# Nanobody mutations against Pediococcus RNA polymerase subunit epsilon

A lone phenylalanine, next to a glutamate on a β-strand, was the most distinctive residue of this site on the epsilon subunit of Pediococcus DNA-directed RNA polymerase. All structures and binding outcomes here were predictions, with no experiments behind them.

Target sequence: MIFKVLFQTAAESTPKRETTESIYLEAPTKEDAIQLVEDNTDYNIEFVEPLEGKSLEYEQQSVNYKLTKF

Starting nanobody: EVQLVESGGGLVQPGGSLRLSCAASGRPVSRFNLAWYRQAPGKGRELVAGINRDGITIYADSVKGRFTISRDNAKNTLYLQMNSLRPEDTAVYYCAAGAMEFPVGSLPDEEYILYWGQGTLVTVSS

Numbering is sequential along each chain rather than by an antibody scheme, and residues belong to the nanobody unless marked as the target's. Each mutant was compared with the parent, the best design up to that point.

## Y115V

This CDR3 mutant was a far poorer predicted binder. Y115 had rested against target I34 and E38 and hydrogen-bonded to that glutamate, but with valine no reliable complex emerged. Valine probably lacked both the reach and the hydroxyl for the job.

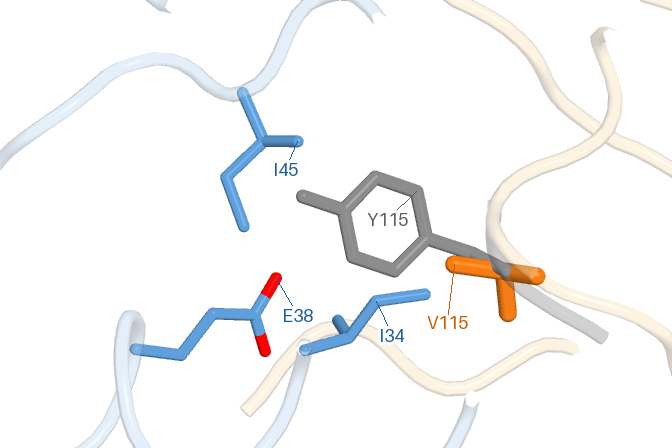
Y115V beside target I34, E38 and I45, with the old side chain gray, the new one orange and target residues blue. These views use one predicted model apiece and draw its polar contacts as dashes; the description keeps to bonds found in a majority of the models.

## A99G, E111R and I113A

Together these CDR3 mutations were predicted to be neutral, and the parent stayed. Positions 111 and 113 still bonded to target K30 through their backbones, which may explain the tolerance. G99 only grazed target E46, where alanine had packed, while R53 in CDR2 gained a salt bridge to that glutamate.

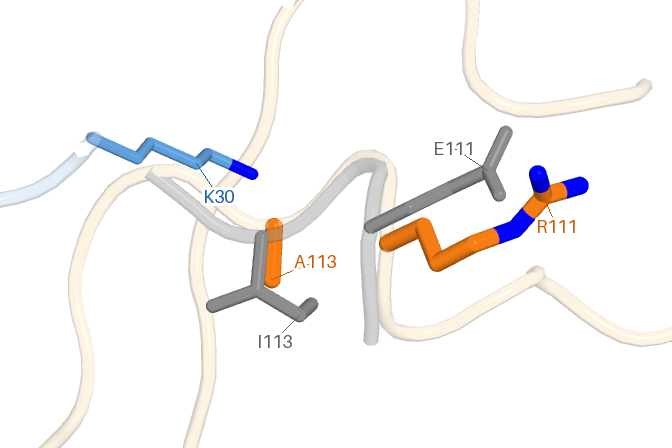
E111R and I113A with target K30.

## R53S, Y112N and L114I

This mutant was predicted to bind more weakly. Positions 112 and 114 both stopped packing against target F47, and S53 lost arginine's faint contact with target P15. Uncovering the phenylalanine plausibly outweighed a new salt bridge from R27 to target E46, though no mutation was isolated.

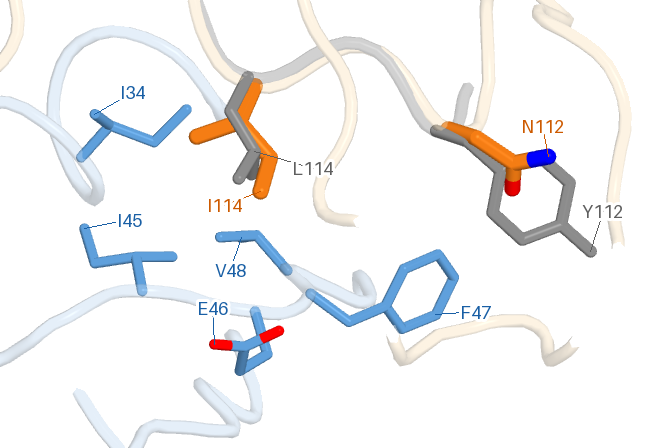
L114I and Y112N among target I34, I45, E46, F47 and V48.

## M100N, I113D and L114V

The combination was expected to hurt badly. M100 and L114 had both covered target F47, and the I113 backbone had bonded to target K30. The mutant could not be placed reliably, perhaps because CDR3 lost so much hydrophobic surface at once.

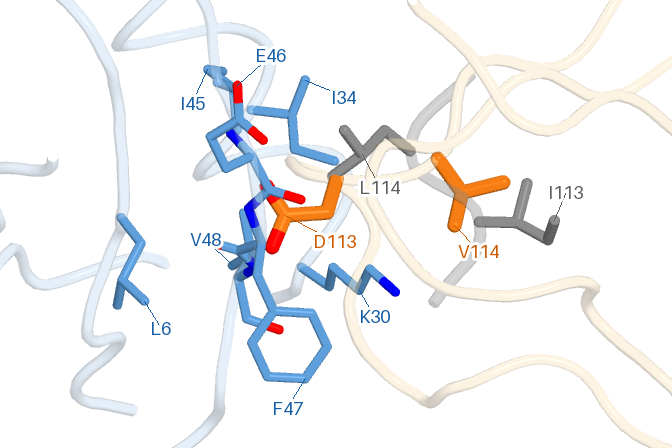
L114V and I113D laid onto the parent's pose, near target K30, I34 and F47.

## I113L

I113L made a poorer predicted binder. The backbone hydrogen bond to target K30 persisted, so the contacts did not explain the loss.

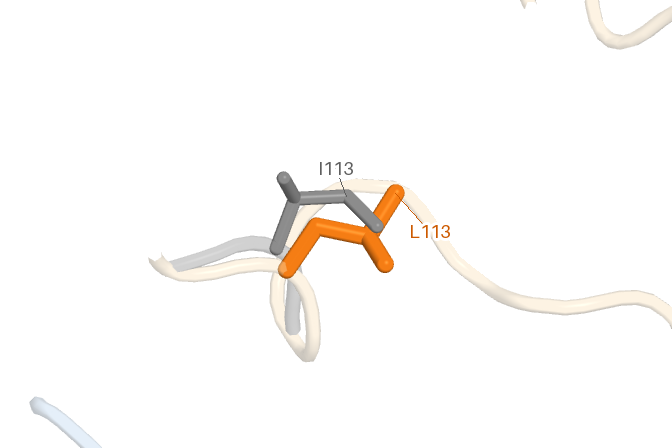
I113L, with no target residue close enough to draw.

## L114E

This mutation was predicted to be strongly deleterious. L114 had nestled among target I34, I45, E46 and F47, and glutamate left no convincing binding mode. A carboxylate was probably costly to bury in a largely nonpolar patch beside another acid.

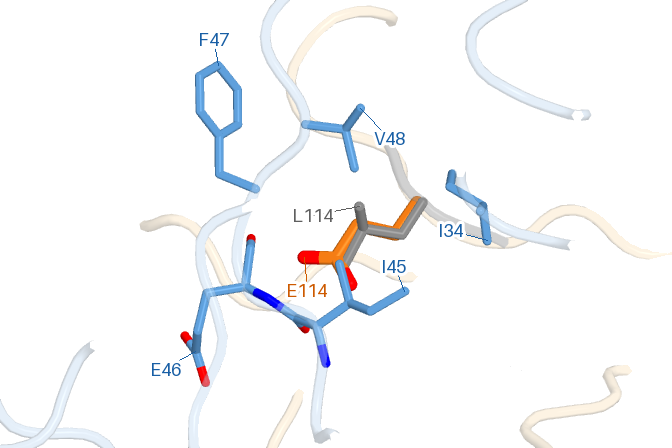
L114E laid onto the parent's pose, among target I34, I45, E46, F47 and V48.

## R27S, R31K and M100V

Weaker binding was predicted for this mutant, whose placement was uncertain. In CDR1, R27 had lain along target N44 and bonded to the backbone of target I45, while R31 had met target P15. M100 had reached target F47. Shortening any of these side chains could have contributed.

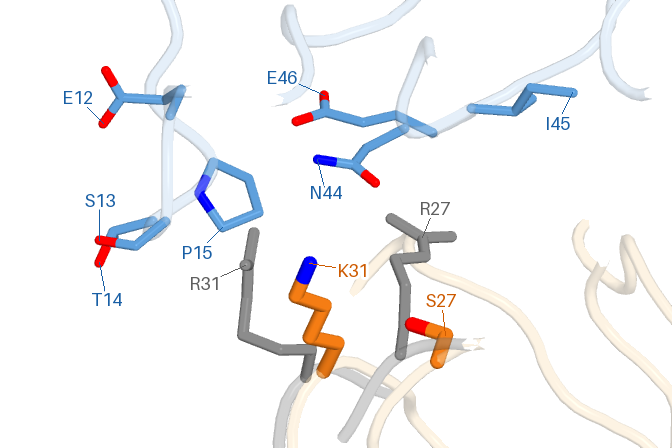
R31K and R27S near target P15, N44 and I45.

## E110Q

E110Q was expected to make little difference and was not kept. Glutamate and glutamine alike only brushed target K30, suggesting that this CDR3 charge contributed little.

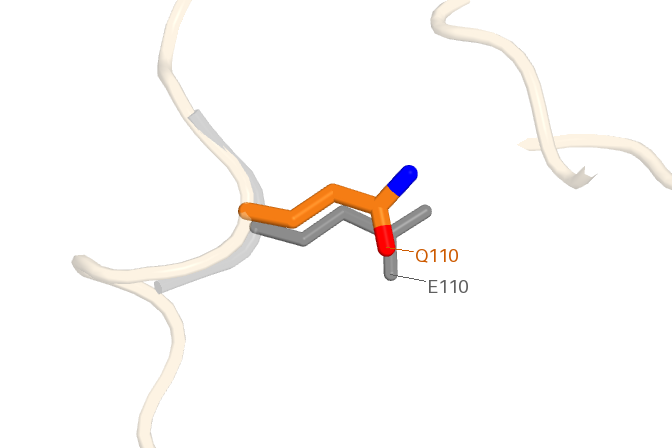
E110Q, with no target residue within drawing range.

## R31T, A99G and E101L

This mutant was predicted to bind more tightly and became the parent. E101 in CDR3 had made no lasting contact, whereas leucine settled against target P15 and K16. M100 shifted from target F47 to target P15 and gained a backbone hydrogen bond to target E46, with which R27 now formed a salt bridge. T31 and G99 gave up their predecessors' packing. A nonpolar side chain beside the proline ring was a plausible source of the gain, but the mutations were not tested separately.

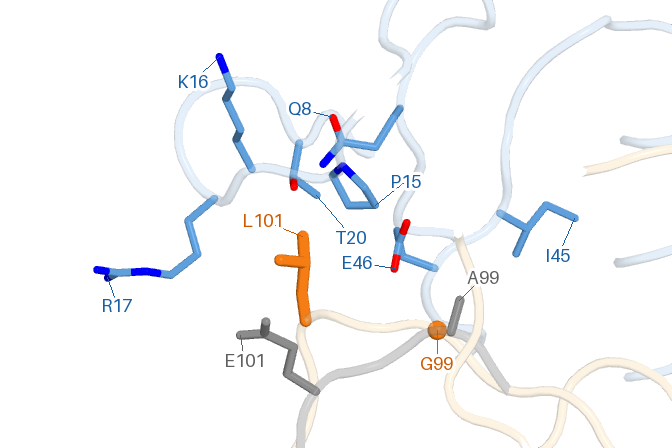
E101L and A99G near target P15, K16, R17 and E46.

## L101I, F102I and E111D

Predicted binding was about unchanged, so the parent stood. I101 kept leucine's partners and added packing and a backbone bond to target E46, while I102 largely lost phenylalanine's hold on target L6 and F47. These effects may have cancelled. D111 preserved the backbone bond to target K30.

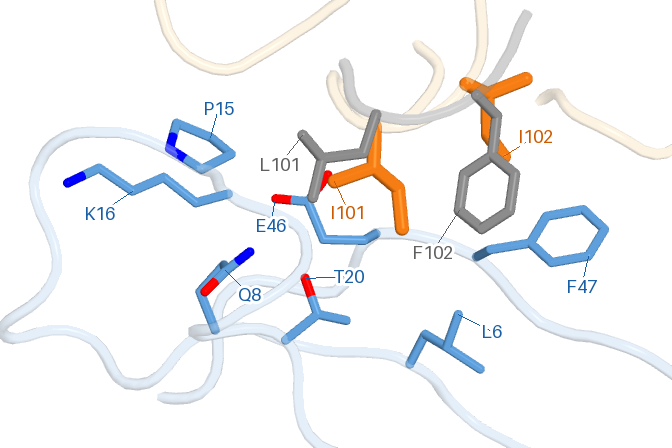
L101I and F102I near target L6, P15, K16, E46 and F47.

## Y115R

Arginine at 115 was expected to hurt. It formed a salt bridge with target E38, but tyrosine's packing against target I34 and E38 disappeared, as did a backbone bond from framework V2 to that glutamate. Charge pairing apparently could not replace the ring.

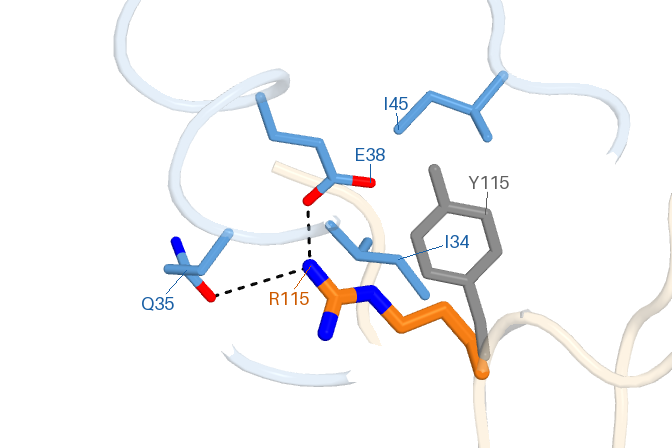
Y115R beside target I34, Q35, E38 and I45.

## P108L

P108L gave a better predicted binder and was carried forward. Neither residue made sustained contact with the target, leaving the gain unexplained. Removing proline's backbone constraint may have let CDR3 settle more favorably.

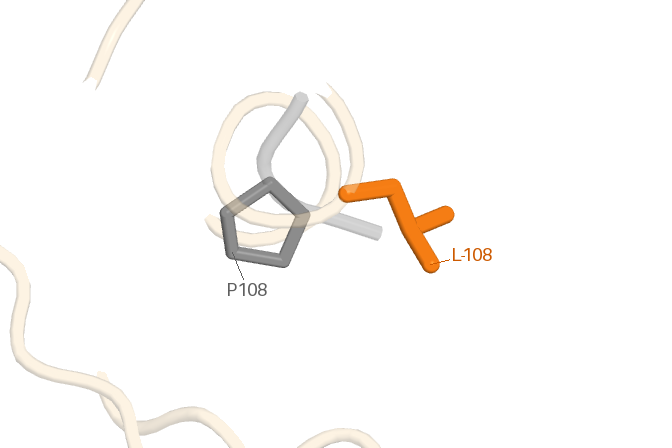
P108L, with no target residue near enough to show.

## M100G

This mutation was predicted to be beneficial and joined the parent. Glycine surrendered methionine's packing against target P15 but kept the backbone bond to target E46, and R53 now leaned on the proline. The backbone seemed to be the useful part of position 100, with a side chain possibly crowding its neighbors.

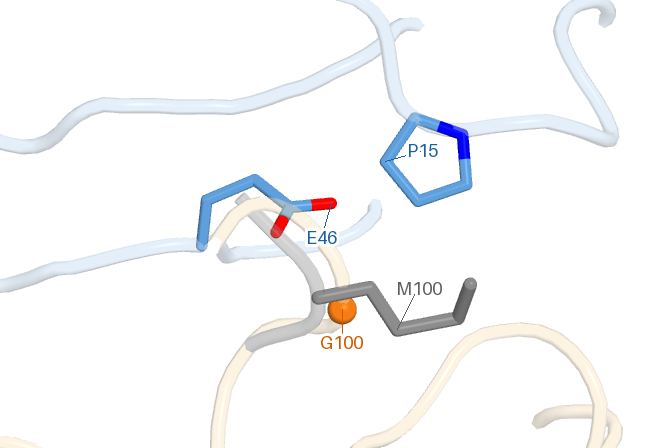
M100G with target P15 and E46.

## T31E

T31E was predicted to bind far more weakly. Threonine had only skimmed target S13, P15 and N44, yet the mutant had no dependable docked structure. Repulsion from nearby target E12 and E46 was one possible cause.

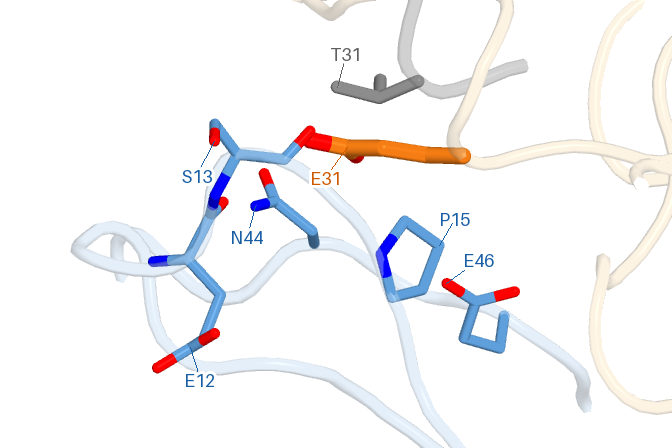
T31E near target E12, S13, P15, N44 and E46.

## G100L, F102N and I113V

These mutations produced a poorer predicted binder. L100 took up packing against target P15 while R53 and L101 lost it, and L101 also left target K16, consistent with crowding. N102 scarcely reached target F47, which the aromatic ring had covered, and V113 kept its backbone bond. The loss could not be assigned to one mutation.

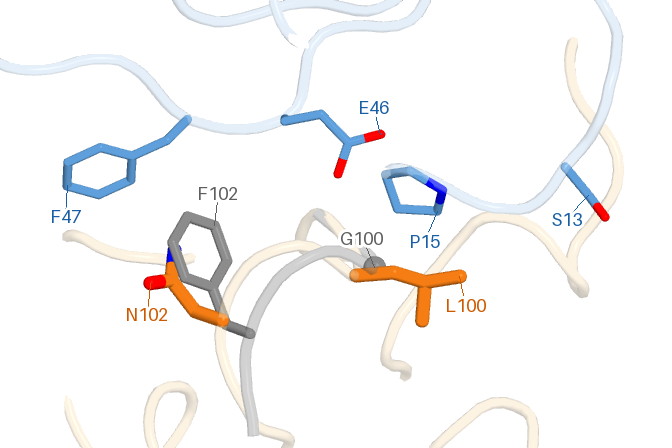
G100L and F102N near target S13, P15, E46 and F47.

## R27M, R53I and I113E

This set was predicted to be highly deleterious, and it yielded no trustworthy complex. Methionine could not reproduce the hydrogen bond and salt bridge from R27 to target I45 and E46. Removing arginines while adding a glutamate also made the nanobody more negative against an acidic target, so the causes may have been shared.

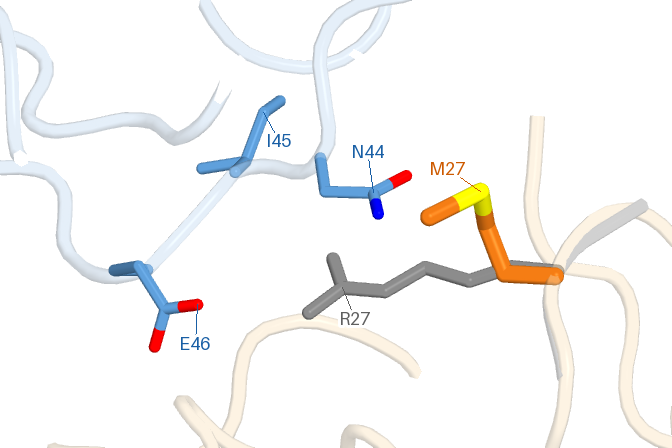
R27M laid onto the parent's pose, beside target N44, I45 and E46.

## L114V

Alone, L114V was predicted to be neutral, and leucine stayed. Valine held on to target I34 and I45 but no longer packed against target E46 and F47. A new hydrogen bond between the backbones of G99 and target E46 may have compensated. The result cast doubt on valine as the cause of the earlier loss with M100N and I113D, although the parent had since changed.

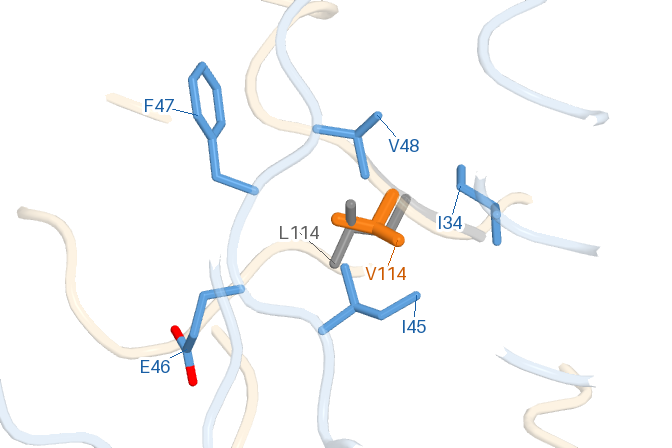
L114V among target I34, I45, E46, F47 and V48.

## T31P

Proline at 31 was expected to hurt severely. Like threonine, it touched the target only lightly, but R27 lost its salt bridge to target E46 and V2 its backbone bond to target E38. The rigid residue may have distorted CDR1 and displaced these neighbors.

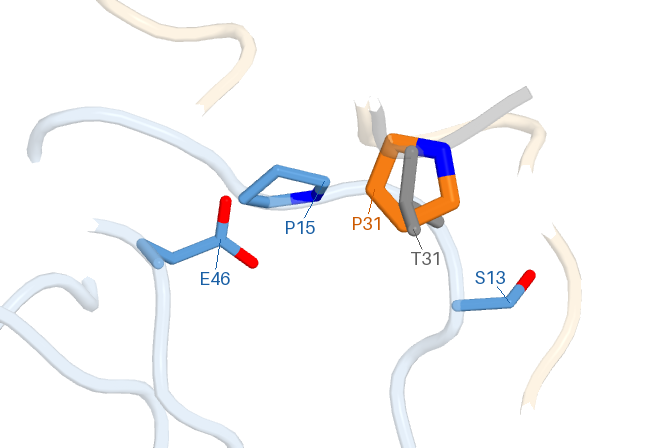
T31P near target S13, P15 and E46, with the parent laid onto the mutant's pose.

## Y115I

Y115I was predicted to bind more weakly. Isoleucine lost the packing against target I34 and the hydrogen bond to target E38, which it hardly reached, although V2 now packed there. Hydrophobicity alone seemed insufficient to replace tyrosine.

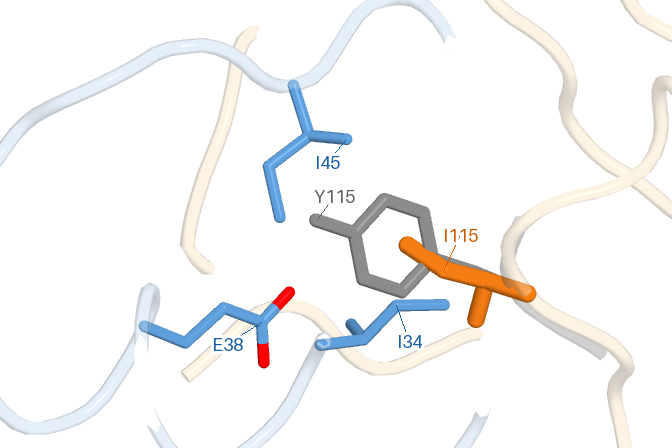
Y115I beside target I34, E38 and I45.

## R31T, A99G, M100G, E101L and P108L together

The best design carried these five mutations and was a far better predicted binder than the start, with a confidently modelled interface.

Final sequence: EVQLVESGGGLVQPGGSLRLSCAASGRPVSTFNLAWYRQAPGKGRELVAGINRDGITIYADSVKGRFTISRDNAKNTLYLQMNSLRPEDTAVYYCAAGGGLFPVGSLLDEEYILYWGQGTLVTVSS

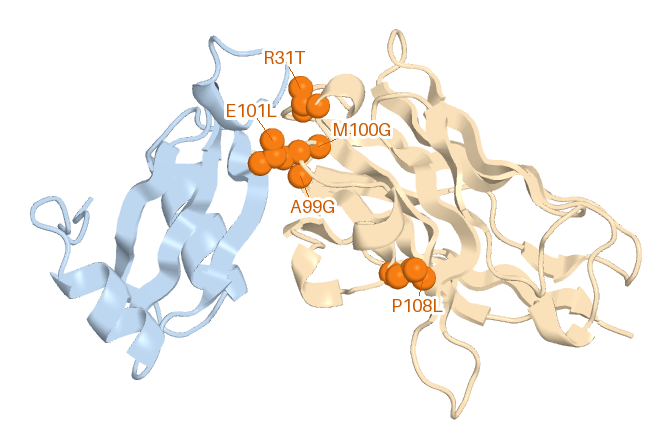
The final complex, with the target pale blue, the nanobody pale orange and side chains that differ from the start as orange spheres.

The predictions favored a CDR3 that covered the target's nonpolar patches. Tyrosine at 115 suited target I34 and E38 better than valine, isoleucine or arginine. Position 114 favored an aliphatic side chain, leucine or valine, against target I34 and I45. Aromatic F102 and Y112 covered target F47, and leucine or isoleucine at 101 met target P15 and K16, though the evidence for these came from combined mutations.

Around this core, the models favored glycine at 100, leucine over proline at 108 and, less certainly, arginine at 27 to pair with target E46. Positions 111 and 113 held target K30 through their backbones, yet isoleucine still outperformed leucine at 113. The changes most clearly disfavored were an acid at 114, glutamate or proline at 31, and loss of the tyrosine at 115.